The surface that the binder covers on this target, a DinB family protein from Chitinophagaceae, is built from helices, loops and a short stretch of strand. The binder is a nanobody, numbered sequentially along its chain. All structures and outcomes here are computed, so any gain or loss in binding is a prediction, not a measurement.

Target: MRGGSRTFKHQKREPMNLDAYFQQLDQQEAEALQLADQLPPDLPAPAEGRWSPLQELEHICLTEALVRKVLRHPSDKRAGVPELFGNQRLEKLVVAGRKSPIEAPEYLHPKGRLATAADFGHCFRAQRAELKEDLGSGRILPDDRTHPHPVLGELTIADWLYFLVQHTQRHLVSLRESLQTATSS

Starting nanobody: QVQLVETGGGLVQAGGSLRLSCAASGNTFSIYGMGWYRQAPGKQRELVAAIIIPDITYYADSVQGRFTISRDNAKNAVYLQMNSLTPEDTAVYFCNAVEAPRGGASGYKKYWGQGTQVTVSS

Structure prediction before any mutation:
């Protein structure tokens, strides 16, 4: 068996396949932009204490911008392993558990800076392009350094990158539900 | 338990500057962020500035470019430099510290100082 073929090349040297991650970013970006374009422009919050779809889109941008700042910040802390959580566990905690009562911190609350879905599109495309540039240039290197997440504890750089996409996915699920409700008559 | 002590408030003329300081003491191991809120008479308390781990800052729109938050990690202290003050900045300023959720806790725990008065005269 050339079983070594699937395990040779020191395949555990890198915690993350960047080409696959870039494809995930592109696919999710296309989903987010399509969904934003389909939402009625003045759709209100679905309930008291909840965000409108446009506010939720702004929150996505605010959160991804914050995560990028975390990823660019230096850290001397190391996990010794490439992932403390991994993509599947983060999906379960963030997307599958999206009805958790933990509220976003106030600095991630929408402030009404997006007036339209097109404003979201401009912000989101620009931020995703900046993230890909940081990864491609090595300004963000997915090694075993860690930064603390306020809810999840210490995350490696790869864990933070997975959190970014899973957090956005959680909100895309919510926005799709809002679209379905708005198109029922 | 965390205790917060603010200093640096007072009376200043419009266009002037003040520097607020806040020191945290007690069990500070889990403090994720610190910041400043303010409350004017008859208004709700609003977030002014925050600094969170690793050193990410946030500013309310009304103070962006005029106020600067900083911290001293060794002292668990936070500072707010307030420049170009206007009468609309008059308020009681509260230091805030936020403890990250631990051990299955579902939310952040917030600690507050007693507040320091800032009065900006025209």
């Amino acid at each position: 068996m050339r079983g070594g073929s699937r395990t040779f090349k020191h395949q555990k040297r890198e915690p993350m396949n960047l080409d696959a991650y870039f494809q995930q970013l592109d696919q999710q970006e296309a989903e987010a932009l399509q969904l934003a374009d389909q939402l009625p422009p003045d759709l209100p919050a679905p309930a008291e204490g909840r965000w409108s779809p446009l506010q939720e889109l702004e929150h996505i941008c605010l959160t991804e911008a914050l995560v990028r700042k975390v990823l660019r910040h230096p850290s001397d802390k190391r996990a010794g392993v490439p992932e403390l959580f991994g993509n599947q566990r983060l999906e379960k905690l963030v997307v599958a558990g999206r009805k958790s009562p933990i509220e976003a911190p106030e600095y991630l609350h929408p402030k009404g800076r997006l007036a339209t879905a097109a404003d979201f599109g401009h912000c989101f495309r620009a931020q995703r392009a900046e993230l890909k540039e940081d990864l491609g240039s090595g300004r963000i290197l997915p090694d075993d350094r860690t930064h603390p997440h306020p809810v999840l504890g210490e995350l490696t750089i790869a864990d933070w990158l997975y959190f970014l996409v899973q957090h956005t996915q959680r909100h895309l699920v919510s926005l799709r539900e809002s679209l379905q409700t708005a198109t029922s008559s | 338990q965390v205790q917060l002590v603010e200093t640096g408030g007072g009376l200043v003329q419009a266009g002037g500057s003040l520097r607020l300081s806040c020191a945290a003491s007690g069990n500070t191991f889990s403090i994720y962020g610190m910041g400043w809120y303010r409350q004017a008479p008859g208004k709700q308390r609003e977030l002014v500035a925050a600094i969170i781990i690793p050193d990410i800052t946030y500013y309310a729109d009304s103070v962006q470019g005029r106020f600067t938050i900083s911290r001293d990690n060794a002292k668990n202290a936070v500072y707010l430099q307030m420049n170009s003050l206007t009468p609309e900045d008059t308020a009681v300023y509260f230091c805030n510290a936020v403890e990250a959720p631990r051990g299955g806790a579902s939310g952040y725990k917030k600690y507050w100082g007693q507040g320091t008065q800032v009065t900006v005269s025209s």

Q: In the nanobody's CDR2, Ile52 rests against the target's Leu66 and Tyr107, and Asp55 grazes its His73. What happens with Ile52 to Val plus Asp55 to Ser?

A: The calculation strongly disfavors this variant. No reliable bound arrangement emerges, so there are no contacts to interpret, and neither change can be singled out.

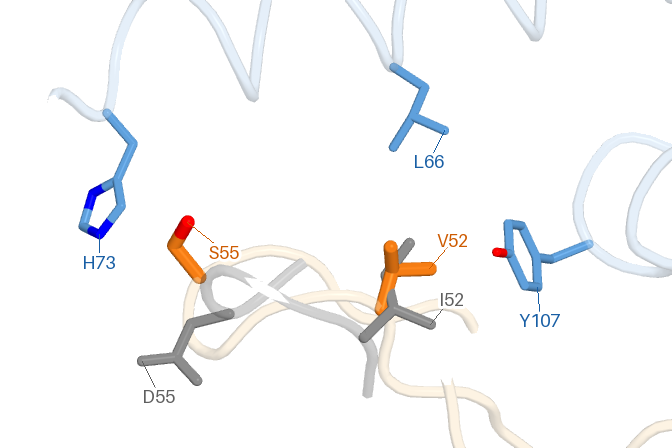
Ile52 to Val and Asp55 to Ser near target Leu66, His73 and Tyr107, with old side chains gray, new ones orange and target residues blue. Each close-up shows one of several predicted models, with close polar atoms joined by dashes; the description keeps to bonds found in a majority of the models.

Q: Pro54, also in CDR2, lies against the target's His73. How does Pro54 to His fare?

A: It is strongly favored and becomes the best design so far. His54 contacts the target's Val70, His73 and His147, hydrogen bonding to both histidines. Its ring probably helps by combining close packing with polar atoms that proline's side chain lacks.

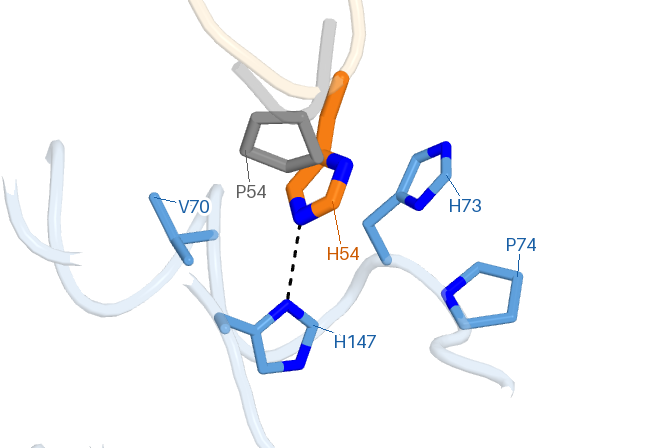
Pro54 to His, with target Val70, His73, Pro74 and His147.

Q: Tyr32 in CDR1 covers the target's Pro148 and Pro150, while Ala50 in CDR2 skims its Tyr107. What about Tyr32 to Val with Ala50 to Gln?

A: The calculation is indifferent, and neither is kept. Val32 retains only Pro150, and Gln50 stays marginal. New contacts between CDR3 and the target may offset the losses.

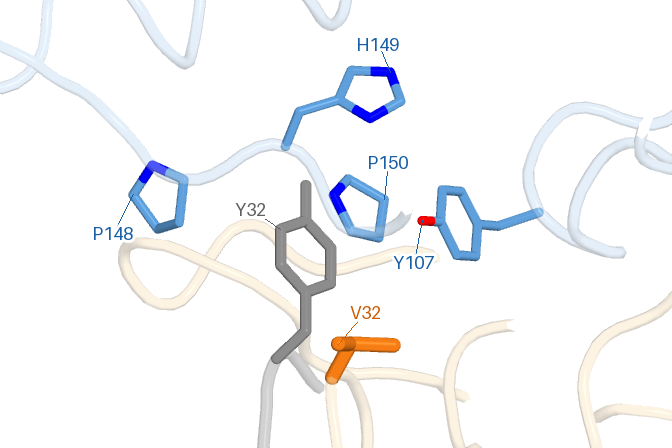
Tyr32 to Val, with target Tyr107, Pro148, His149 and Pro150.

Q: His54 bonds to the target's histidines. Tyr108 in CDR3 touches the target's Ile102, Pro150 and Val151 and bonds to its Glu103 backbone. Where do His54 to Ser and Tyr108 to Trp lead?

A: The pair is disfavored. The binder shifts, and Trp108 keeps the backbone bond while contacting Glu103, Pro105 and Pro150. Position 54 still bonds to both histidines but loses its packing. That loss may be the cost, though the tryptophan could also contribute.

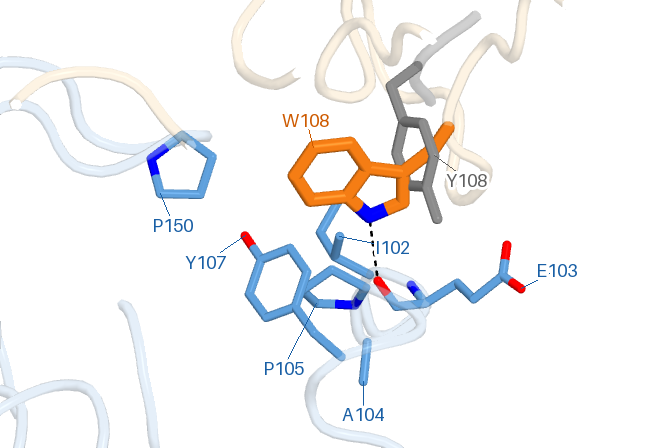
Tyr108 to Trp, with the old binder laid onto the new pose, near target Ile102, Glu103, Pro105 and Pro150.

Q: Tyr58 in CDR2 leans on the target's Tyr107. What follows from Tyr58 to Val?

A: This change is disfavored. Val58 only brushes the target's Tyr107 and Lys111, and neighboring Tyr59 loses a backbone hydrogen bond to that lysine. Valine seems too short to replace the ring.

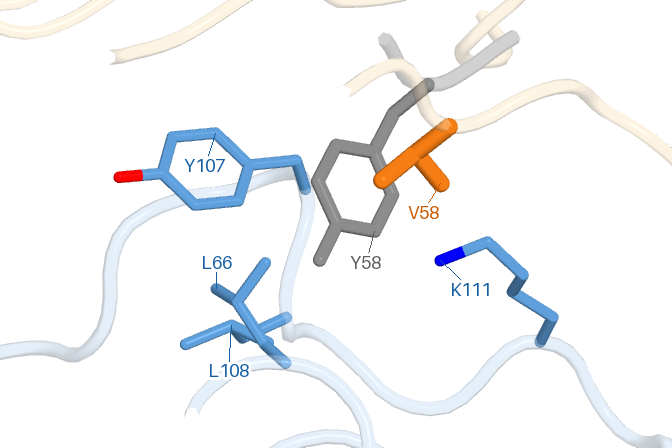
Tyr58 to Val, with target Leu66, Tyr107 and Lys111.

Q: Ile56 in CDR2 sits against the target's helical Leu66, Lys69 and Val70. How is Ile56 to Tyr received?

A: The calculation comes down heavily against it. Tyr56 keeps Leu66 and Lys69 but loses Val70, suggesting that a long, flat ring fits this helix less well than a compact, branched side chain.

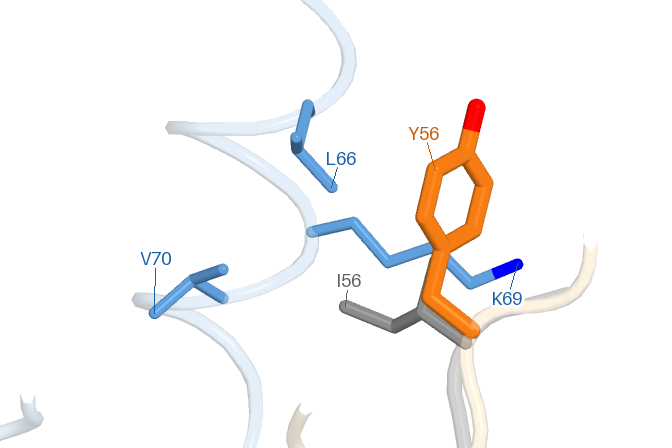
Ile56 to Tyr, with target Leu66, Lys69 and Val70.

Q: Ile52 contacts the target's Leu66 and Tyr107, and Ala100 in CDR3 lightly touches its His149 and Pro150. What comes of Ile52 to Tyr with Ala100 to His?

A: Together they are strongly disfavored. His100 reaches the target's Pro148 and Pro150, but Tyr52 loses Leu66, and the binder's Ile53 and Ile56 both leave Val70. The bulky tyrosine may disturb CDR2's fit, though its effect is not isolated.

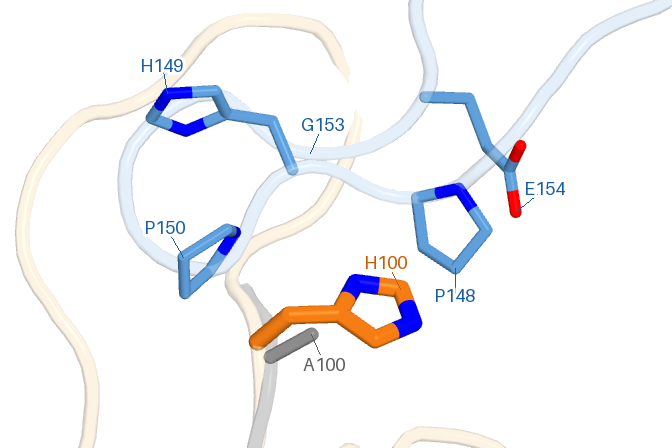
Ala100 to His, with target Pro148, His149 and Pro150.

Q: Ile53 in CDR2 spans the target's Val70 and Pro148. What does Ile53 to Val do?

A: The prediction hardly moves, and isoleucine stays. Val53 keeps Pro148 and gives up Val70, so that contact appears dispensable from this position.

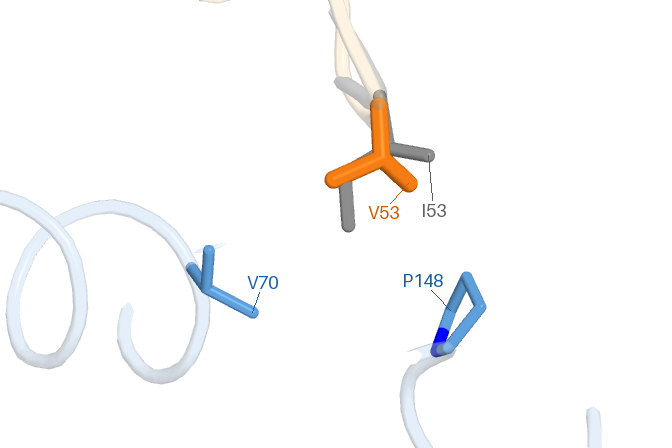
Ile53 to Val, with target Val70 and Pro148.

Q: Tyr58 meets the target's Tyr107, and Pro101 in CDR3 meets its Val151. How about Tyr58 to Phe with Pro101 to Ala?

A: The calculation favors the pair, and both enter the best design so far. Phe58 contacts Leu66 as well as Tyr107, a good setting for a nonpolar ring. Ala101 keeps Val151 and adds a backbone-to-backbone hydrogen bond with the target's Pro150, plausibly because alanine has the amide hydrogen proline lacks. Either change, or both, could be responsible.

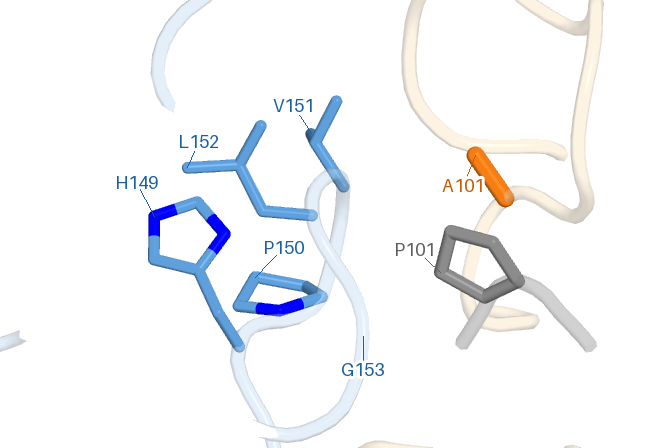
Pro101 to Ala, with target His149, Pro150 and Val151.

Q: The binder's Tyr108 now lies over the target's Pro105, Pro150 and Val151. What is the effect of Tyr108 to Ala?

A: It is neither favored nor disfavored, and is not carried forward. Ala108 only grazes Pro150, while the binder's Asp61 gains a salt bridge to the target's Lys111. Either that compensates, or the ring contributes less than its contacts suggest.

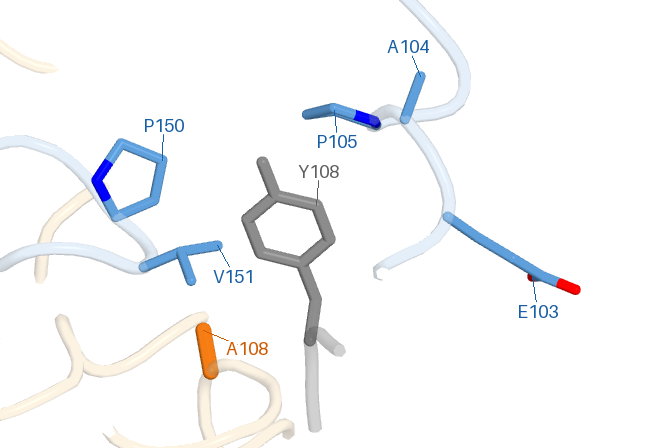
Tyr108 to Ala, with target Pro105, Pro150 and Val151.

Q: Ala100 rests on the target's Pro150. What happens with Ala100 to Lys?

A: The result is about level, so alanine remains. Lys100 makes only faint contact with Pro150 and apparently finds no partner for its charge.

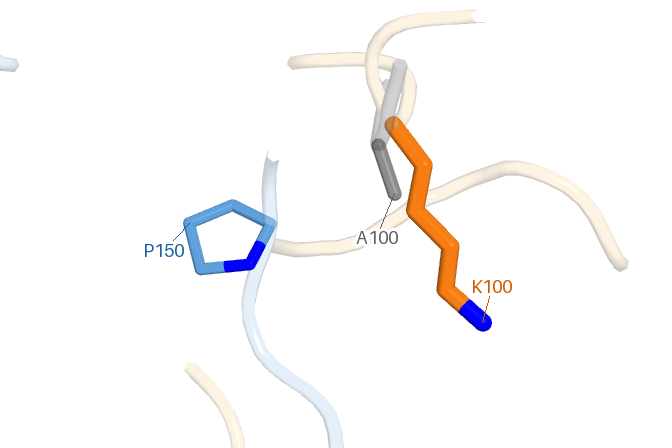
Ala100 to Lys, with target Pro150.

Q: Val98 in CDR3 has no consistent contact with the target. How does Val98 to Met turn out?

A: It is favored and joins the best design so far. Met98 reaches the target's Pro105 and Tyr107, and the binder's Tyr32 gains a hydrogen bond to the Pro148 backbone. The longer, flexible side chain probably fills nonpolar space beyond valine's reach.

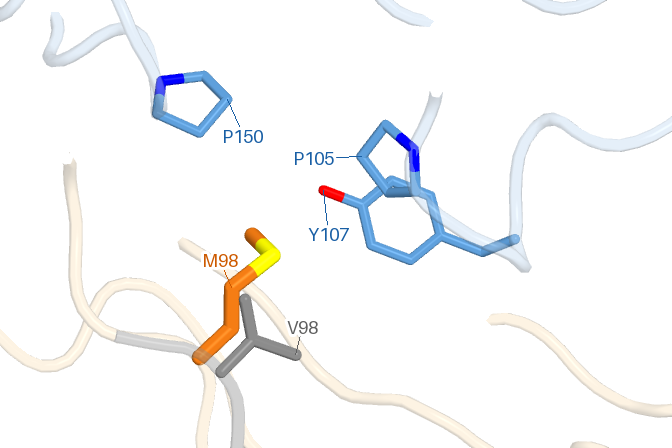
Val98 to Met, with target Pro105, Tyr107 and Pro150.

Q: Tyr59 in CDR2 bonds through its backbone to the target's Lys111. What about Tyr59 to Gln?

A: The calculation sees little difference, and tyrosine stays. Gln59 has no lasting target contact, and a salt bridge from the binder's Lys110 to the target's Glu106 also disappears. Neither interaction seems essential.

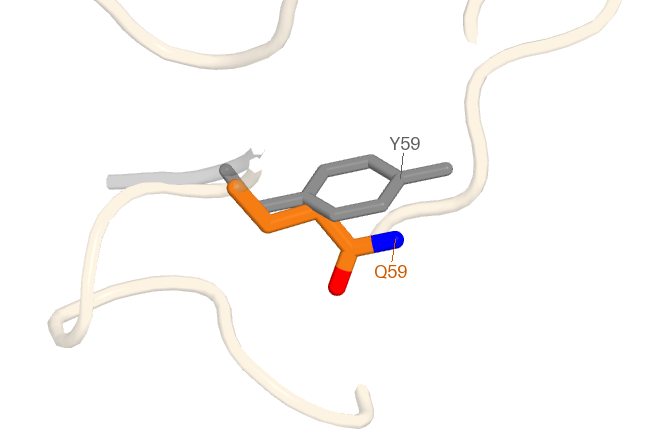
Tyr59 to Gln, with no target residue close enough to be drawn.

Q: Ile56 still lies against the target's Leu66, Lys69 and Val70. Where does Ile56 to Glu land?

A: This variant is disfavored. Glu56 touches Leu66 and Lys69 but forms no salt bridge with the lysine. Like tyrosine, it loses Val70, again suggesting that this spot prefers a branched, nonpolar side chain.

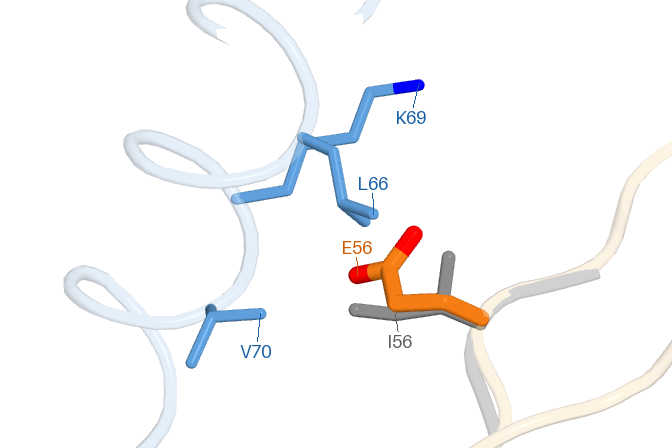
Ile56 to Glu, with target Leu66, Lys69 and Val70.

Q: The binder's Gly107, in CDR3, skims the target's Ile102. What does Gly107 to Ser bring?

A: The outcome is essentially unchanged, and glycine is retained. Ser107 grazes the target's Val151 instead, probably too lightly to matter.

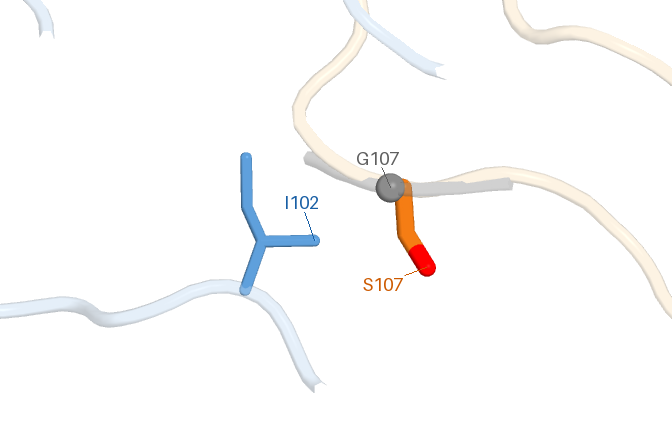
Binder Gly107 to Ser, with target Ile102.

Q: Phe58 contacts the target's Leu66 and Tyr107, and the binder's Gly107 just reaches Ile102. How do Phe58 to Trp and Gly107 to Ile fare?

A: The calculation disfavors them. Trp58 touches the target's Tyr107 and Lys111 and bonds to the Tyr107 backbone, but leaves Leu66. The binder's Ile107 meets Glu103, while its Tyr32 and Tyr108 lose hydrogen bonds to the target's backbone. Extra bulk at either site may unsettle the fit.

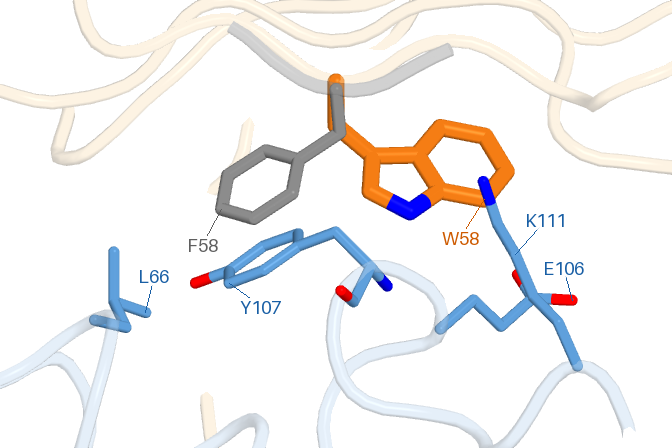
Phe58 to Trp, with target Leu66, Glu106, Tyr107 and Lys111.

The best design overall carries Pro54 to His, Tyr58 to Phe, Val98 to Met and Pro101 to Ala. The calculation strongly favors it over the start and models its interface with confidence.

Final nanobody: QVQLVETGGGLVQAGGSLRLSCAASGNTFSIYGMGWYRQAPGKQRELVAAIIIHDITFYADSVQGRFTISRDNAKNAVYLQMNSLTPEDTAVYFCNAMEAARGGASGYKKYWGQGTQVTVSS

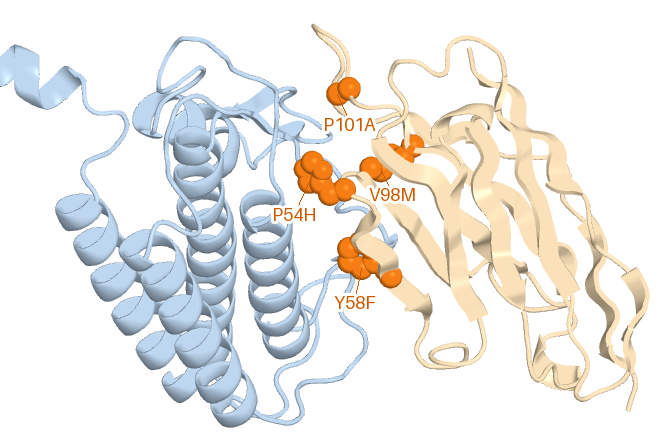
The whole final complex, with the target pale blue, the binder pale orange and side chains that differ from the start as orange spheres.

What, then, does this target want? The predictions favor a closely fitted CDR2: histidine at 54 to pack and hydrogen bond with the target's His73 and His147, isoleucine at 56 against its Leu66, Lys69 and Val70, and a six-membered aromatic ring at 58 against its Tyr107. Isoleucine looks safest at 52, although it is only ever changed alongside another residue.

In CDR3, they favor a long nonpolar side chain at 98, reaching the target's Pro105 and Tyr107. Alanine at 101, whose backbone can bond to the target's Pro150, is favored in combination with Phe58. Binder positions 53, 59, 100, 107 and 108 each tolerate a substitution without predicted gain.

The calculation argues against tyrosine or glutamate at 56 and valine at 58. With less certainty, since these come in pairs, it also cautions against resizing 52, putting serine at 54 and enlarging 58 to tryptophan.